The starting design is an antibody Fv directed at a TipAS antibiotic-recognition domain-containing protein from Coprococcus hominis, or possibly one domain of it. All structures and binding outcomes described here come from computation, not experiment.

Target sequence: MKKVLTPTLRNSLSGDAQNLVKRIQEYITQNLYTCTNKILRGLGKMYSGGGDITTNIDAYGGEGTAIFVANAIEIYCDNAE

Starting design: VH: QVQLVQSGAEVKKPGSSVKVSCKASGGTISKYLISWVRQAPGQGLEWMGWIISNLDILNYAQKFQGRVIITADESSNTAYMELNSLKSEDTAVYYCAKSNMLTLIGDGFDFHFYFDIWGQGTMVTVSS VL: DIVLTQTPLSLPVSLGDQASISCRSSQSVFELGGNTQLHWYLQKPGQSPKLLIYKVSNRFSGVPDRFSGSGSGTDFTLKISRVEAEDLGVYFCSQLQRKLSFTFGAGTKLELK

Folding the sequences together gives this model.
Amino acid sequence: MKKVLTPTLRNSLSGDAQNLVKRIQEYITQNLYTCTNKILRGLGKMYSGGGDITTNIDAYGGEGTAIFVANAIEIYCDNAE
Amino acid sequence: QVQLVQSGAEVKKPGSSVKVSCKASGGTISKYLISWVRQAPGQGLEWMGWIISNLDILNYAQKFQGRVIITADESSNTAYMELNSLKSEDTAVYYCAKSNMLTLIGDGFDFHFYFDIWGQGTMVTVSS
Amino acid sequence: DIVLTQTPLSLPVSLGDQASISCRSSQSVFELGGNTQLHWYLQKPGQSPKLLIYKVSNRFSGVPDRFSGSGSGTDFTLKISRVEAEDLGVYFCSQLQRKLSFTFGAGTKLELK
Repeated sequence: MKKVLTPTLRNSLSGDAQNLVKRIQEYITQNLYTCTNKILRGLGKMYSGGGDITTNIDAYGGEGTAIFVANAIEIYCDNAE
Repeated sequence: QVQLVQSGAEVKKPGSSVKVSCKASGGTISKYLISWVRQAPGQGLEWMGWIISNLDILNYAQKFQGRVIITADESSNTAYMELNSLKSEDTAVYYCAKSNMLTLIGDGFDFHFYFDIWGQGTMVTVSS
Repeated sequence: DIVLTQTPLSLPVSLGDQASISCRSSQSVFELGGNTQLHWYLQKPGQSPKLLIYKVSNRFSGVPDRFSGSGSGTDFTLKISRVEAEDLGVYFCSQLQRKLSFTFGAGTKLELK
């Protein structure tokens, strides 16, 4: 996860970013609730939508991380249509 | 600074239904995991179910499956719990409570699946 | 479902006493992101429950340091080093299990002798 989030490797289209999104979806589905692509899009919007969740993500990965992840989620879900 | 304010006490007859409201202020209800928890007089806490309305998902405790309906209305910033086919053992205080949403997985994840803000409770009395 | 068994159900104390409350689960409590999903709530007389301790040992904002939580697996403990009058009420342990399902212990009433 940290490698994909580094500033020099941030490309929401990259295979590493798309694999990160796949792992997020699988982790949520296995542990919490069935995370369909529709639900995953909603999560991406919440991640980049401001407030504590956005702040915590950016604190973890650096400024712009939440937007990067949200964009990667949209690409992932678009490719599965 | 989020507050959850619930509707007032109700007295119901067996076989009827009750619908309790939970209005949020200082926050957006559709962005939270909203749970309903009840407490019979002199008894412990019992989780009934939750909704995350922004994601269109919900989960009911097996005991209440088929009798409970949890909904939310984003325009009024209000969640609802409806319990059908009431029995005397459904006499309880009903609480709504919130959890913050899941963050990312891995070392940077902070899971907030605990109830950090509770409503004041709604007494529902079911009597013949 | 995971059953949480609290002991004792009633704990009479004098102010200034040390208090210890046990919560035992029927199965190992779920770990999510490396964190054991066991929490403690305090319900003071006539009030709603309030979060006290989350993820075994983390004090929620505003909770005094006389409260401490510990444990792992199936055995968990809440300790109060010096009971004050504001600490009286019912303590509930709670756990999250897979698929975001929750259960509570029956509660431990902390009351004056």

Residues are numbered sequentially along each chain, not by an antibody numbering scheme. The Fv sits on a largely helical, hydrophobic surface. Heavy-chain CDR-H2 lies against the target helix bearing Ile39, Gly42, Leu43 and Met46, while the long CDR-H3 spreads across target residues including Ile24, Tyr27, Ile28, Leu32 and Ile53. Light-chain CDR-L1 and CDR-L3 meet the target between Tyr27 and Tyr33, with both nonpolar contacts and hydrogen bonds.

Each mutant is built on, and compared with, the parent, meaning the leading design at that point.

## Mutant 1: light-chain 98 and 101

Light-chain Arg98Lys and Ser101Arg, both in CDR-L3, together bring a predicted gain. Arg98 hydrogen-bonds to the backbone of target Gln30, whereas lysine only grazes target Gln30 and Asn31. Neither residue at 101 keeps a steady contact. Farther away, heavy-chain Met101 and Thr103 pick up target Ile53 and Asn56 respectively, and heavy-chain Leu104 leaves target Ile57. The local contacts do not explain the gain, but both edits pass into the new parent.

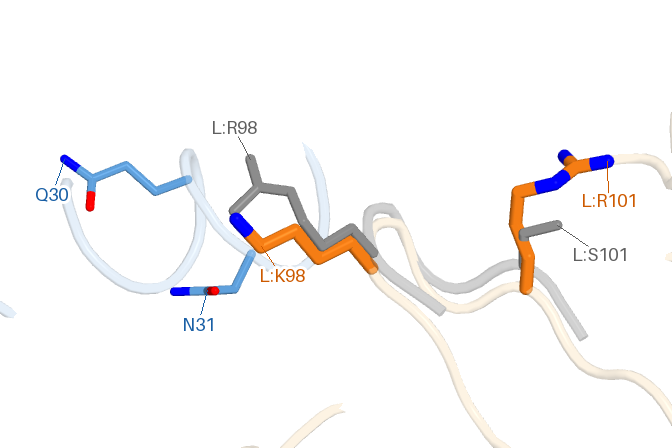
Light-chain Arg98Lys and Ser101Arg with target Gln30 and Asn31, showing old side chains in gray, new ones in orange and target residues in blue. Each close-up shows one of several predicted models, with close polar atoms joined by dashes; the description keeps to bonds found in a majority of the models.

## Mutant 2: light-chain 33

With light-chain Gly33Phe in CDR-L1, the modelled interaction gets weaker. The backbone hydrogen bond to target Tyr27 survives, and the new ring touches target Met1 and Tyr27. However, heavy-chain Phe109 and Phe111 both lose Tyr27, so the ring may be displacing contacts that were worth more. The parent keeps glycine.

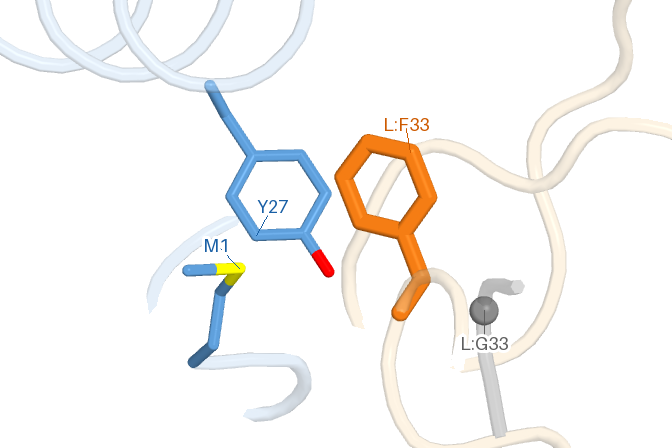
Light-chain Gly33Phe with target Met1 and Tyr27.

## Mutant 3: heavy-chain 54 and light-chain 99

The mutant carrying heavy-chain Asn54Phe and light-chain Lys99Arg is expected to be a stronger binder. In CDR-H2, Asn54 touches only target Met46, while phenylalanine also covers Gly42 and Lys45. A glycine leaves an open patch on a helix, which suits a flat ring. In CDR-L3, arginine keeps lysine's hydrogen bonds to the backbone of target Thr29 and Asn31, adds one to Thr34 and leans against Tyr33. Either edit could be responsible, and both are carried forward.

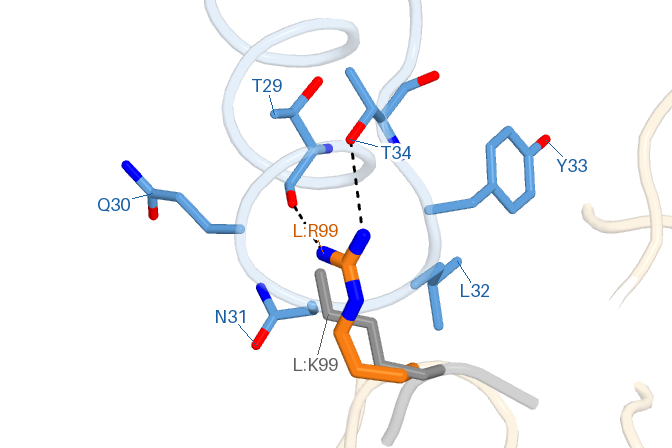
Light-chain Lys99Arg with the target stretch from Thr29 to Thr34.

## Mutant 4: heavy-chain 55

Heavy-chain Leu55Trp produces a large predicted loss. This CDR-H2 leucine nestles among target Ile39, Gly42, Leu43 and Met46. Tryptophan reaches target Tyr33 but gives up Gly42 and Met46. Heavy-chain Phe54 also loses target Gly42 and Lys45, and heavy-chain Lys31 loses Met46. The indole probably fits too poorly to let the loop settle against the helix, and leucine stays.

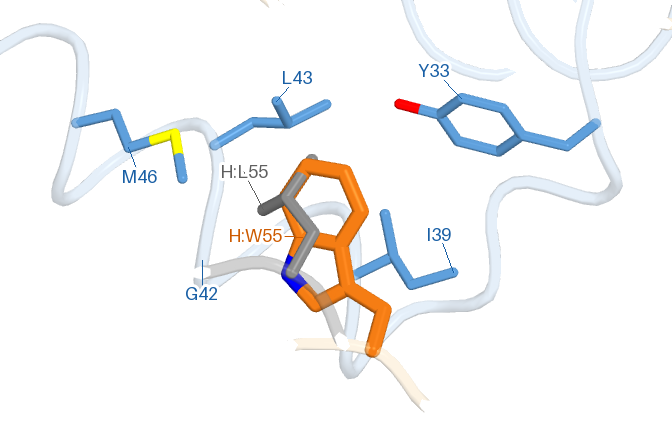
Heavy-chain Leu55Trp with target Tyr33, Ile39, Gly42, Leu43 and Met46.

## Mutant 5: heavy-chain 102

Heavy-chain Leu102Tyr, in CDR-H3, is predicted to be advantageous. In the parent, leucine merely brushes target Tyr47. Tyrosine lies against target Ile28, Leu32, Tyr33 and Leu43, hydrogen-bonds to Tyr33, and bonds through its backbone to Tyr47. It seems to fill a hydrophobic hollow while finding a partner for its hydroxyl. Although light-chain Arg99 loses its contacts with target Thr29 and Tyr33, this mutant becomes the parent.

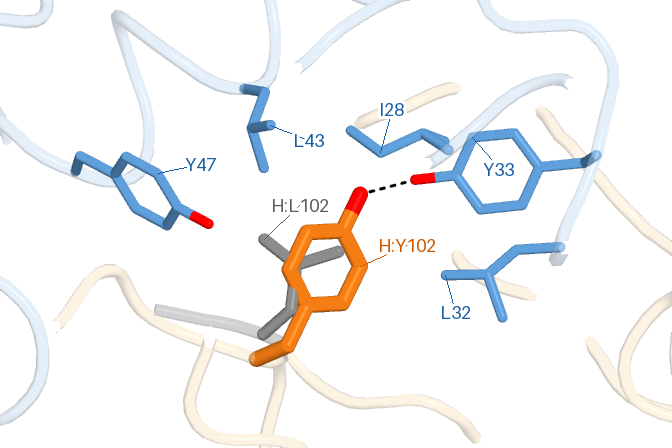
Heavy-chain Leu102Tyr with target Ile28, Leu32, Tyr33, Leu43 and Tyr47.

## Mutant 6: heavy-chain 55 and light-chain 98

Combining heavy-chain Leu55Gln with light-chain Lys98Tyr gives a predicted loss. Glutamine stays beside target Ile39 and hydrogen-bonds to its backbone, but abandons Gly42 and Met46. Tyr98, like lysine, only skims target Gln30 and Asn31. A polar amide in a greasy site is the likelier cause, though the pairing leaves that unproven. Neither edit is kept.

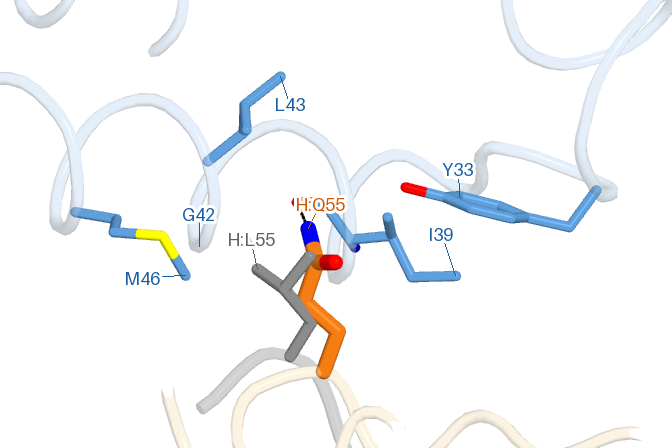
Heavy-chain Leu55Gln with target Tyr33, Ile39, Gly42, Leu43 and Met46.

## Mutant 7: heavy-chain 111 and light-chain 99

Heavy-chain Phe111Ala with light-chain Arg99Glu is expected to make a weaker binder. In CDR-H3, Phe111 rests against target Tyr27 and Leu32, and alanine is too short to reach them. Glu99 retains the backbone-to-backbone bond with target Asn31 and adds one with Leu32. Losing the ring may account for the result, but so may reversing the charge. The parent stands.

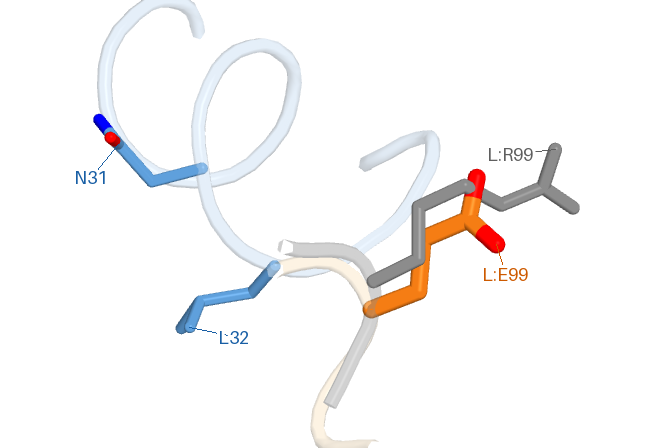
Light-chain Arg99Glu with target Asn31 and Leu32.

## Mutant 8: heavy-chain 55 and 106

Heavy-chain Leu55Tyr and Gly106Asp are predicted to be severely damaging together. Tyrosine keeps leucine's partners and adds target Tyr33 and Leu43. In CDR-H3, Gly106 hardly meets target Tyr60, while aspartate touches target Lys2 and forms a backbone bond with it. Yet heavy-chain Phe54 loses target Lys45, and heavy-chain Tyr102 no longer lies against target Tyr33. Extra contacts at the edited sites may come at their neighbors' expense. Both edits are dropped.

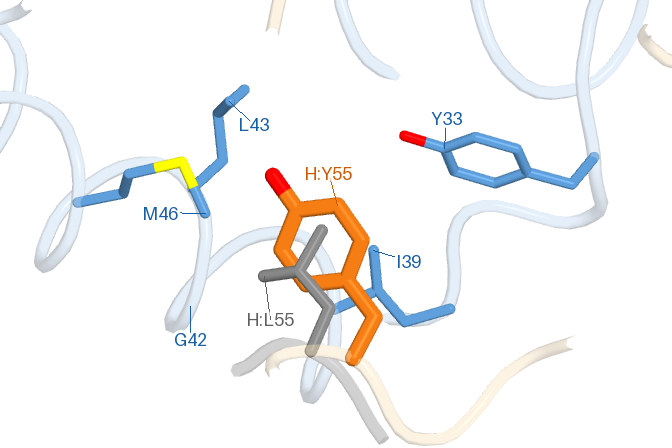
Heavy-chain Leu55Tyr with target Tyr33, Ile39, Gly42, Leu43 and Met46.

## Mutant 9: heavy-chain 108

Heavy-chain Gly108Val leaves the modelled interaction essentially unchanged. This CDR-H3 glycine has no steady target partner, and valine only just reaches target Val4. A hydrophobic group presumably adds little when it buries so little surface. The parent is retained.

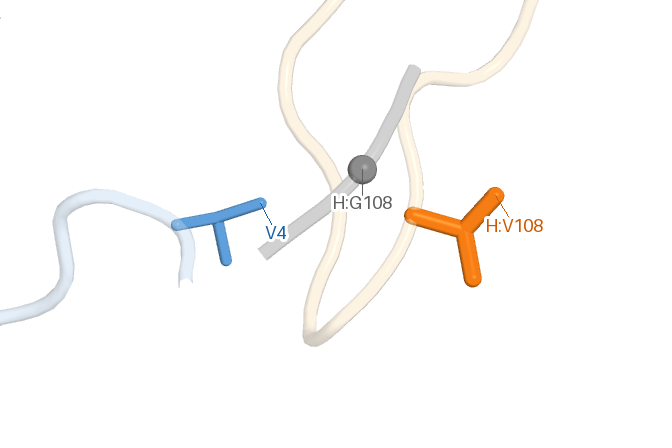
Heavy-chain Gly108Val with target Val4.

## Mutant 10: heavy-chain 54 and 102

The modelled interaction gets much weaker with heavy-chain Phe54Ile and Tyr102Pro. Isoleucine holds target Met46 but not Gly42 or Lys45. Proline retains only a backbone bond to target Tyr47, losing the contacts with Ile28, Leu32, Tyr33 and Leu43. Removing both rings plausibly empties two sites, although the cost cannot be divided between them. The parent keeps both.

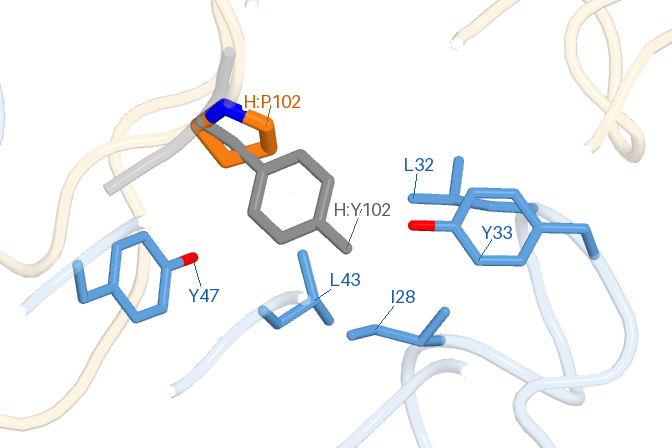
Heavy-chain Tyr102Pro with target Ile28, Leu32, Tyr33, Leu43 and Tyr47.

## Mutant 11: heavy-chain 31 and 50

A predicted loss follows from heavy-chain Lys31Arg and Trp50Phe. In CDR-H1, arginine touches target Met46 just as lysine does. In CDR-H2, tryptophan's faint contact with target Tyr33 disappears. Heavy-chain Asp56 gains a salt bridge to target Lys38, while heavy-chain Leu55 loses target Ile39. These shifts offer no clear explanation, and the edits are set aside.

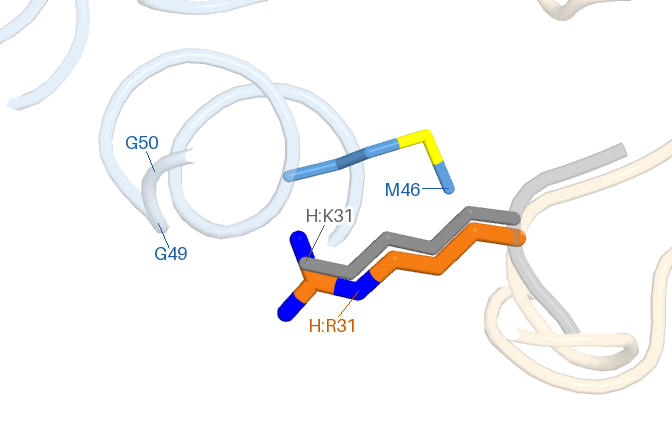
Heavy-chain Lys31Arg with target Met46, Gly49 and Gly50.

## Mutant 12: heavy-chain 104 and light-chain 33

Heavy-chain Leu104Val and light-chain Gly33Asp are predicted to be tolerated, with no real change. In CDR-H3, Leu104 touches target Ile24, Tyr47 and Val69, and the shorter valine keeps only Ile24. Asp33 preserves the backbone bond to target Tyr27, apparently without the crowding seen with phenylalanine. The parent remains as it is.

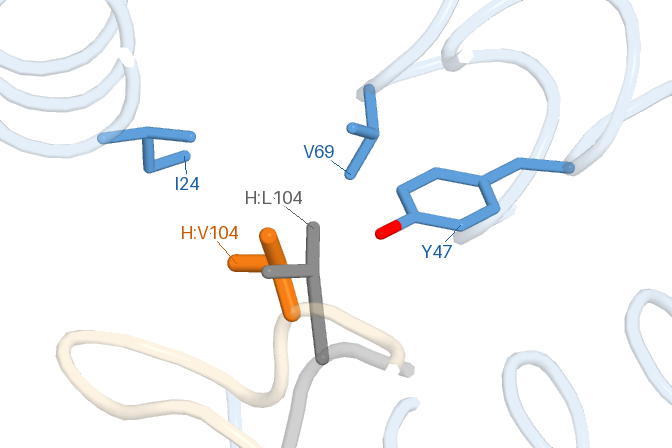
Heavy-chain Leu104Val with target Ile24, Tyr47 and Val69.

## Mutant 13: heavy-chain 50 and 111

Heavy-chain Trp50Tyr plus Phe111Leu yields what is expected to be a weaker binder. Tyr50, like tryptophan, scarcely touches target Tyr33. Leu111 only grazes target Tyr27 and Leu32, where phenylalanine sits firmly. Heavy-chain Leu55 again loses target Ile39, and heavy-chain Tyr102 loses its bond to target Tyr47. Shrinking either aromatic residue could contribute, and neither edit is adopted.

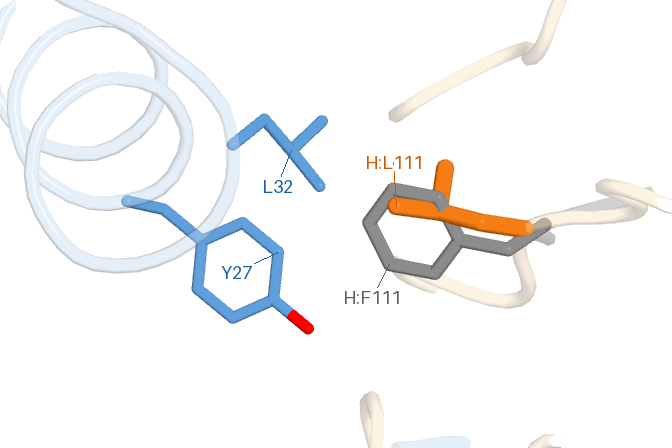
Heavy-chain Phe111Leu with target Tyr27 and Leu32.

## Mutant 14: heavy-chain 104

On its own, heavy-chain Leu104Ile brings neither a predicted gain nor a loss. Isoleucine keeps target Ile24 and Tyr47 but misses Val69, and light-chain Arg99 recovers target Thr29 and Tyr33. The exact branching at 104 appears to matter little, so the parent carries on with leucine.

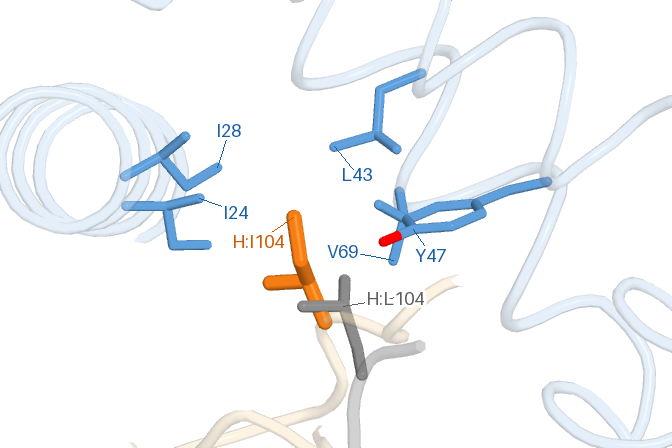
Heavy-chain Leu104Ile with target Ile24, Ile28, Leu43, Tyr47 and Val69.

## Mutant 15: heavy-chain 52 and 107

The pair heavy-chain Ile52Trp and Asp107Arg is expected to make a far weaker binder. Ile52, in CDR-H2, has no steady target contact, whereas tryptophan reaches target Tyr33, Leu43 and Met46. Position 107, in CDR-H3, stays out of steady contact either way. Heavy-chain Met101 loses target Met46, and heavy-chain Tyr102 loses target Ile28 and Leu32. The indole may intrude on space CDR-H3 needs, though the charge reversal cannot be excluded. Both edits are discarded.

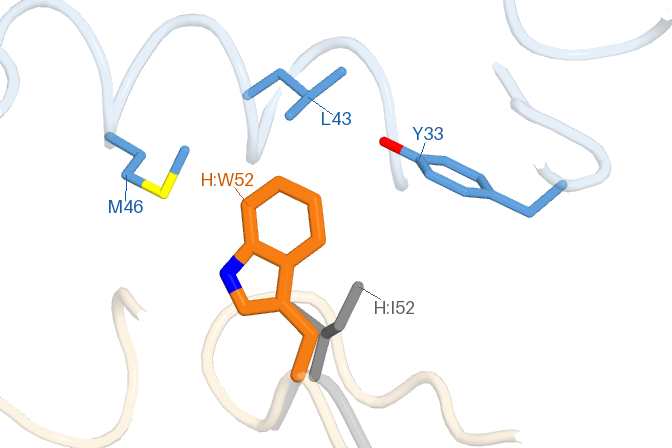
Heavy-chain Ile52Trp with target Tyr33, Leu43 and Met46.

## Mutant 16: heavy-chain 104 and 111

With heavy-chain Leu104Arg and Phe111Trp, predicted binding holds about level. Arginine leaves target Ile24, Tyr47 and Val69 for Tyr60, while tryptophan preserves phenylalanine's contacts with target Tyr27 and Leu32. Heavy-chain Tyr102 trades target Ile28 and Leu32 for Ile53 and Asn56. CDR-H3 seems able to rearrange, though opposing effects could also be cancelling. The parent is unchanged.

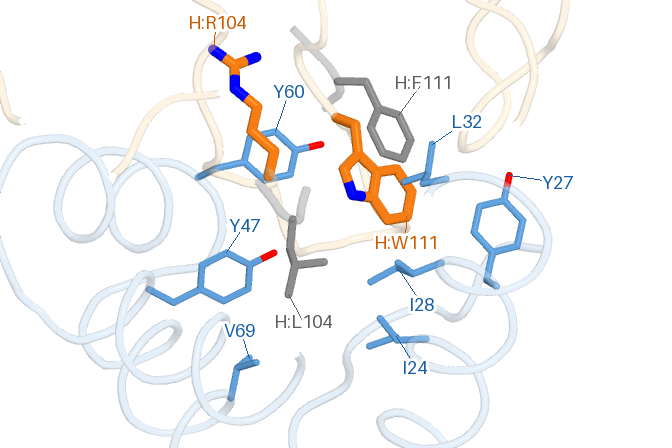
Heavy-chain Phe111Trp and Leu104Arg with target Ile24, Tyr27, Ile28, Leu32, Tyr47, Tyr60 and Val69.

## Mutant 17: heavy-chain 55 and 113

Heavy-chain Leu55Tyr, now paired with Phe113Leu, results in a large predicted loss. Tyr55 gains target Tyr33 but loses Met46, while Leu113 in CDR-H3 still touches target Leu32. Heavy-chain Phe54, Ile57 and Tyr102 lose target Lys45, Ile39 and Leu32 respectively. The pattern again suggests that a ring at 55 unsettles its neighbors, though the second edit may contribute. Neither is kept.

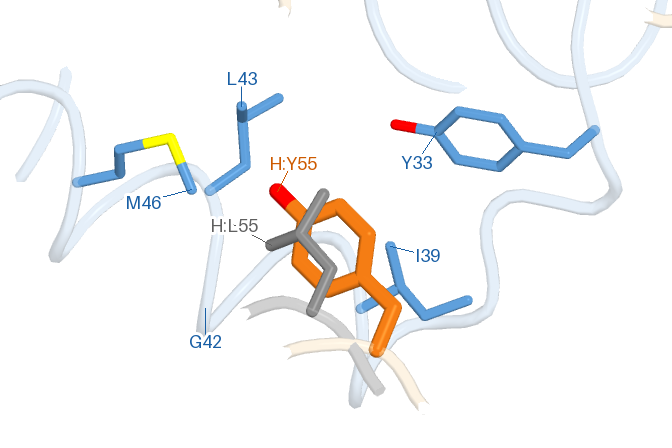
Heavy-chain Leu55Tyr with target Tyr33, Ile39, Gly42, Leu43 and Met46.

## The resulting design

Mutant 5 is the best overall. It carries heavy-chain Asn54Phe and Leu102Tyr, with light-chain Arg98Lys, Lys99Arg and Ser101Arg. It is expected to be a much stronger binder than the starting design, and its interface is modelled with confidence.

Final design: VH: QVQLVQSGAEVKKPGSSVKVSCKASGGTISKYLISWVRQAPGQGLEWMGWIISFLDILNYAQKFQGRVIITADESSNTAYMELNSLKSEDTAVYYCAKSNMYTLIGDGFDFHFYFDIWGQGTMVTVSS VL: DIVLTQTPLSLPVSLGDQASISCRSSQSVFELGGNTQLHWYLQKPGQSPKLLIYKVSNRFSGVPDRFSGSGSGTDFTLKISRVEAEDLGVYFCSQLQKRLRFTFGAGTKLELK

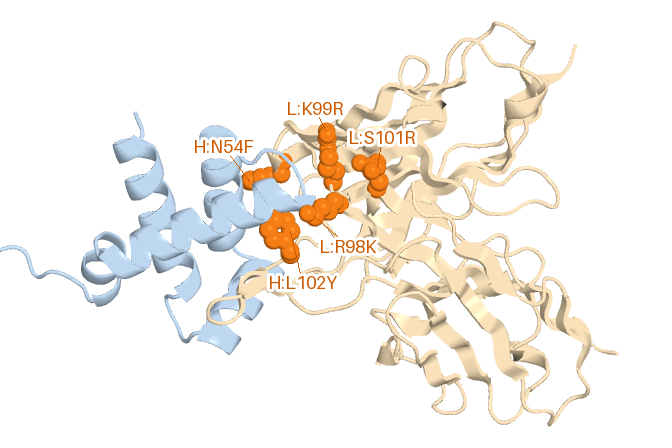
The whole final complex, with the target in pale blue, the binder in pale orange and side chains that differ from the start as orange spheres.

## What this target wants

The predictions favor hydrophobic side chains sized to their sites. The clearest case is tyrosine at heavy-chain 102, which lies among target Ile28, Leu32, Tyr33 and Leu43 and also hydrogen-bonds. Against the target helix spanning Ile39 to Met46, they favor leucine at heavy-chain 55 and probably phenylalanine at 54. An aromatic ring at heavy-chain 111 appears to suit target Tyr27 and Leu32, though that evidence comes from paired edits. Light-chain 33 and 99 supply backbone bonds to target Tyr27 and Asn31, with glycine or aspartate acceptable at 33 and arginine present at 99 in the best design. Heavy-chain 104 and 108 look permissive.

The predictions disfavor bulky rings at heavy-chain 55 and light-chain 33. Less certainly, they argue against a polar side chain at heavy-chain 55, tryptophan at heavy-chain 52, and shrinking heavy-chain Trp50. Above all, they favor new contacts that leave the heavy-chain aromatics well seated on the target.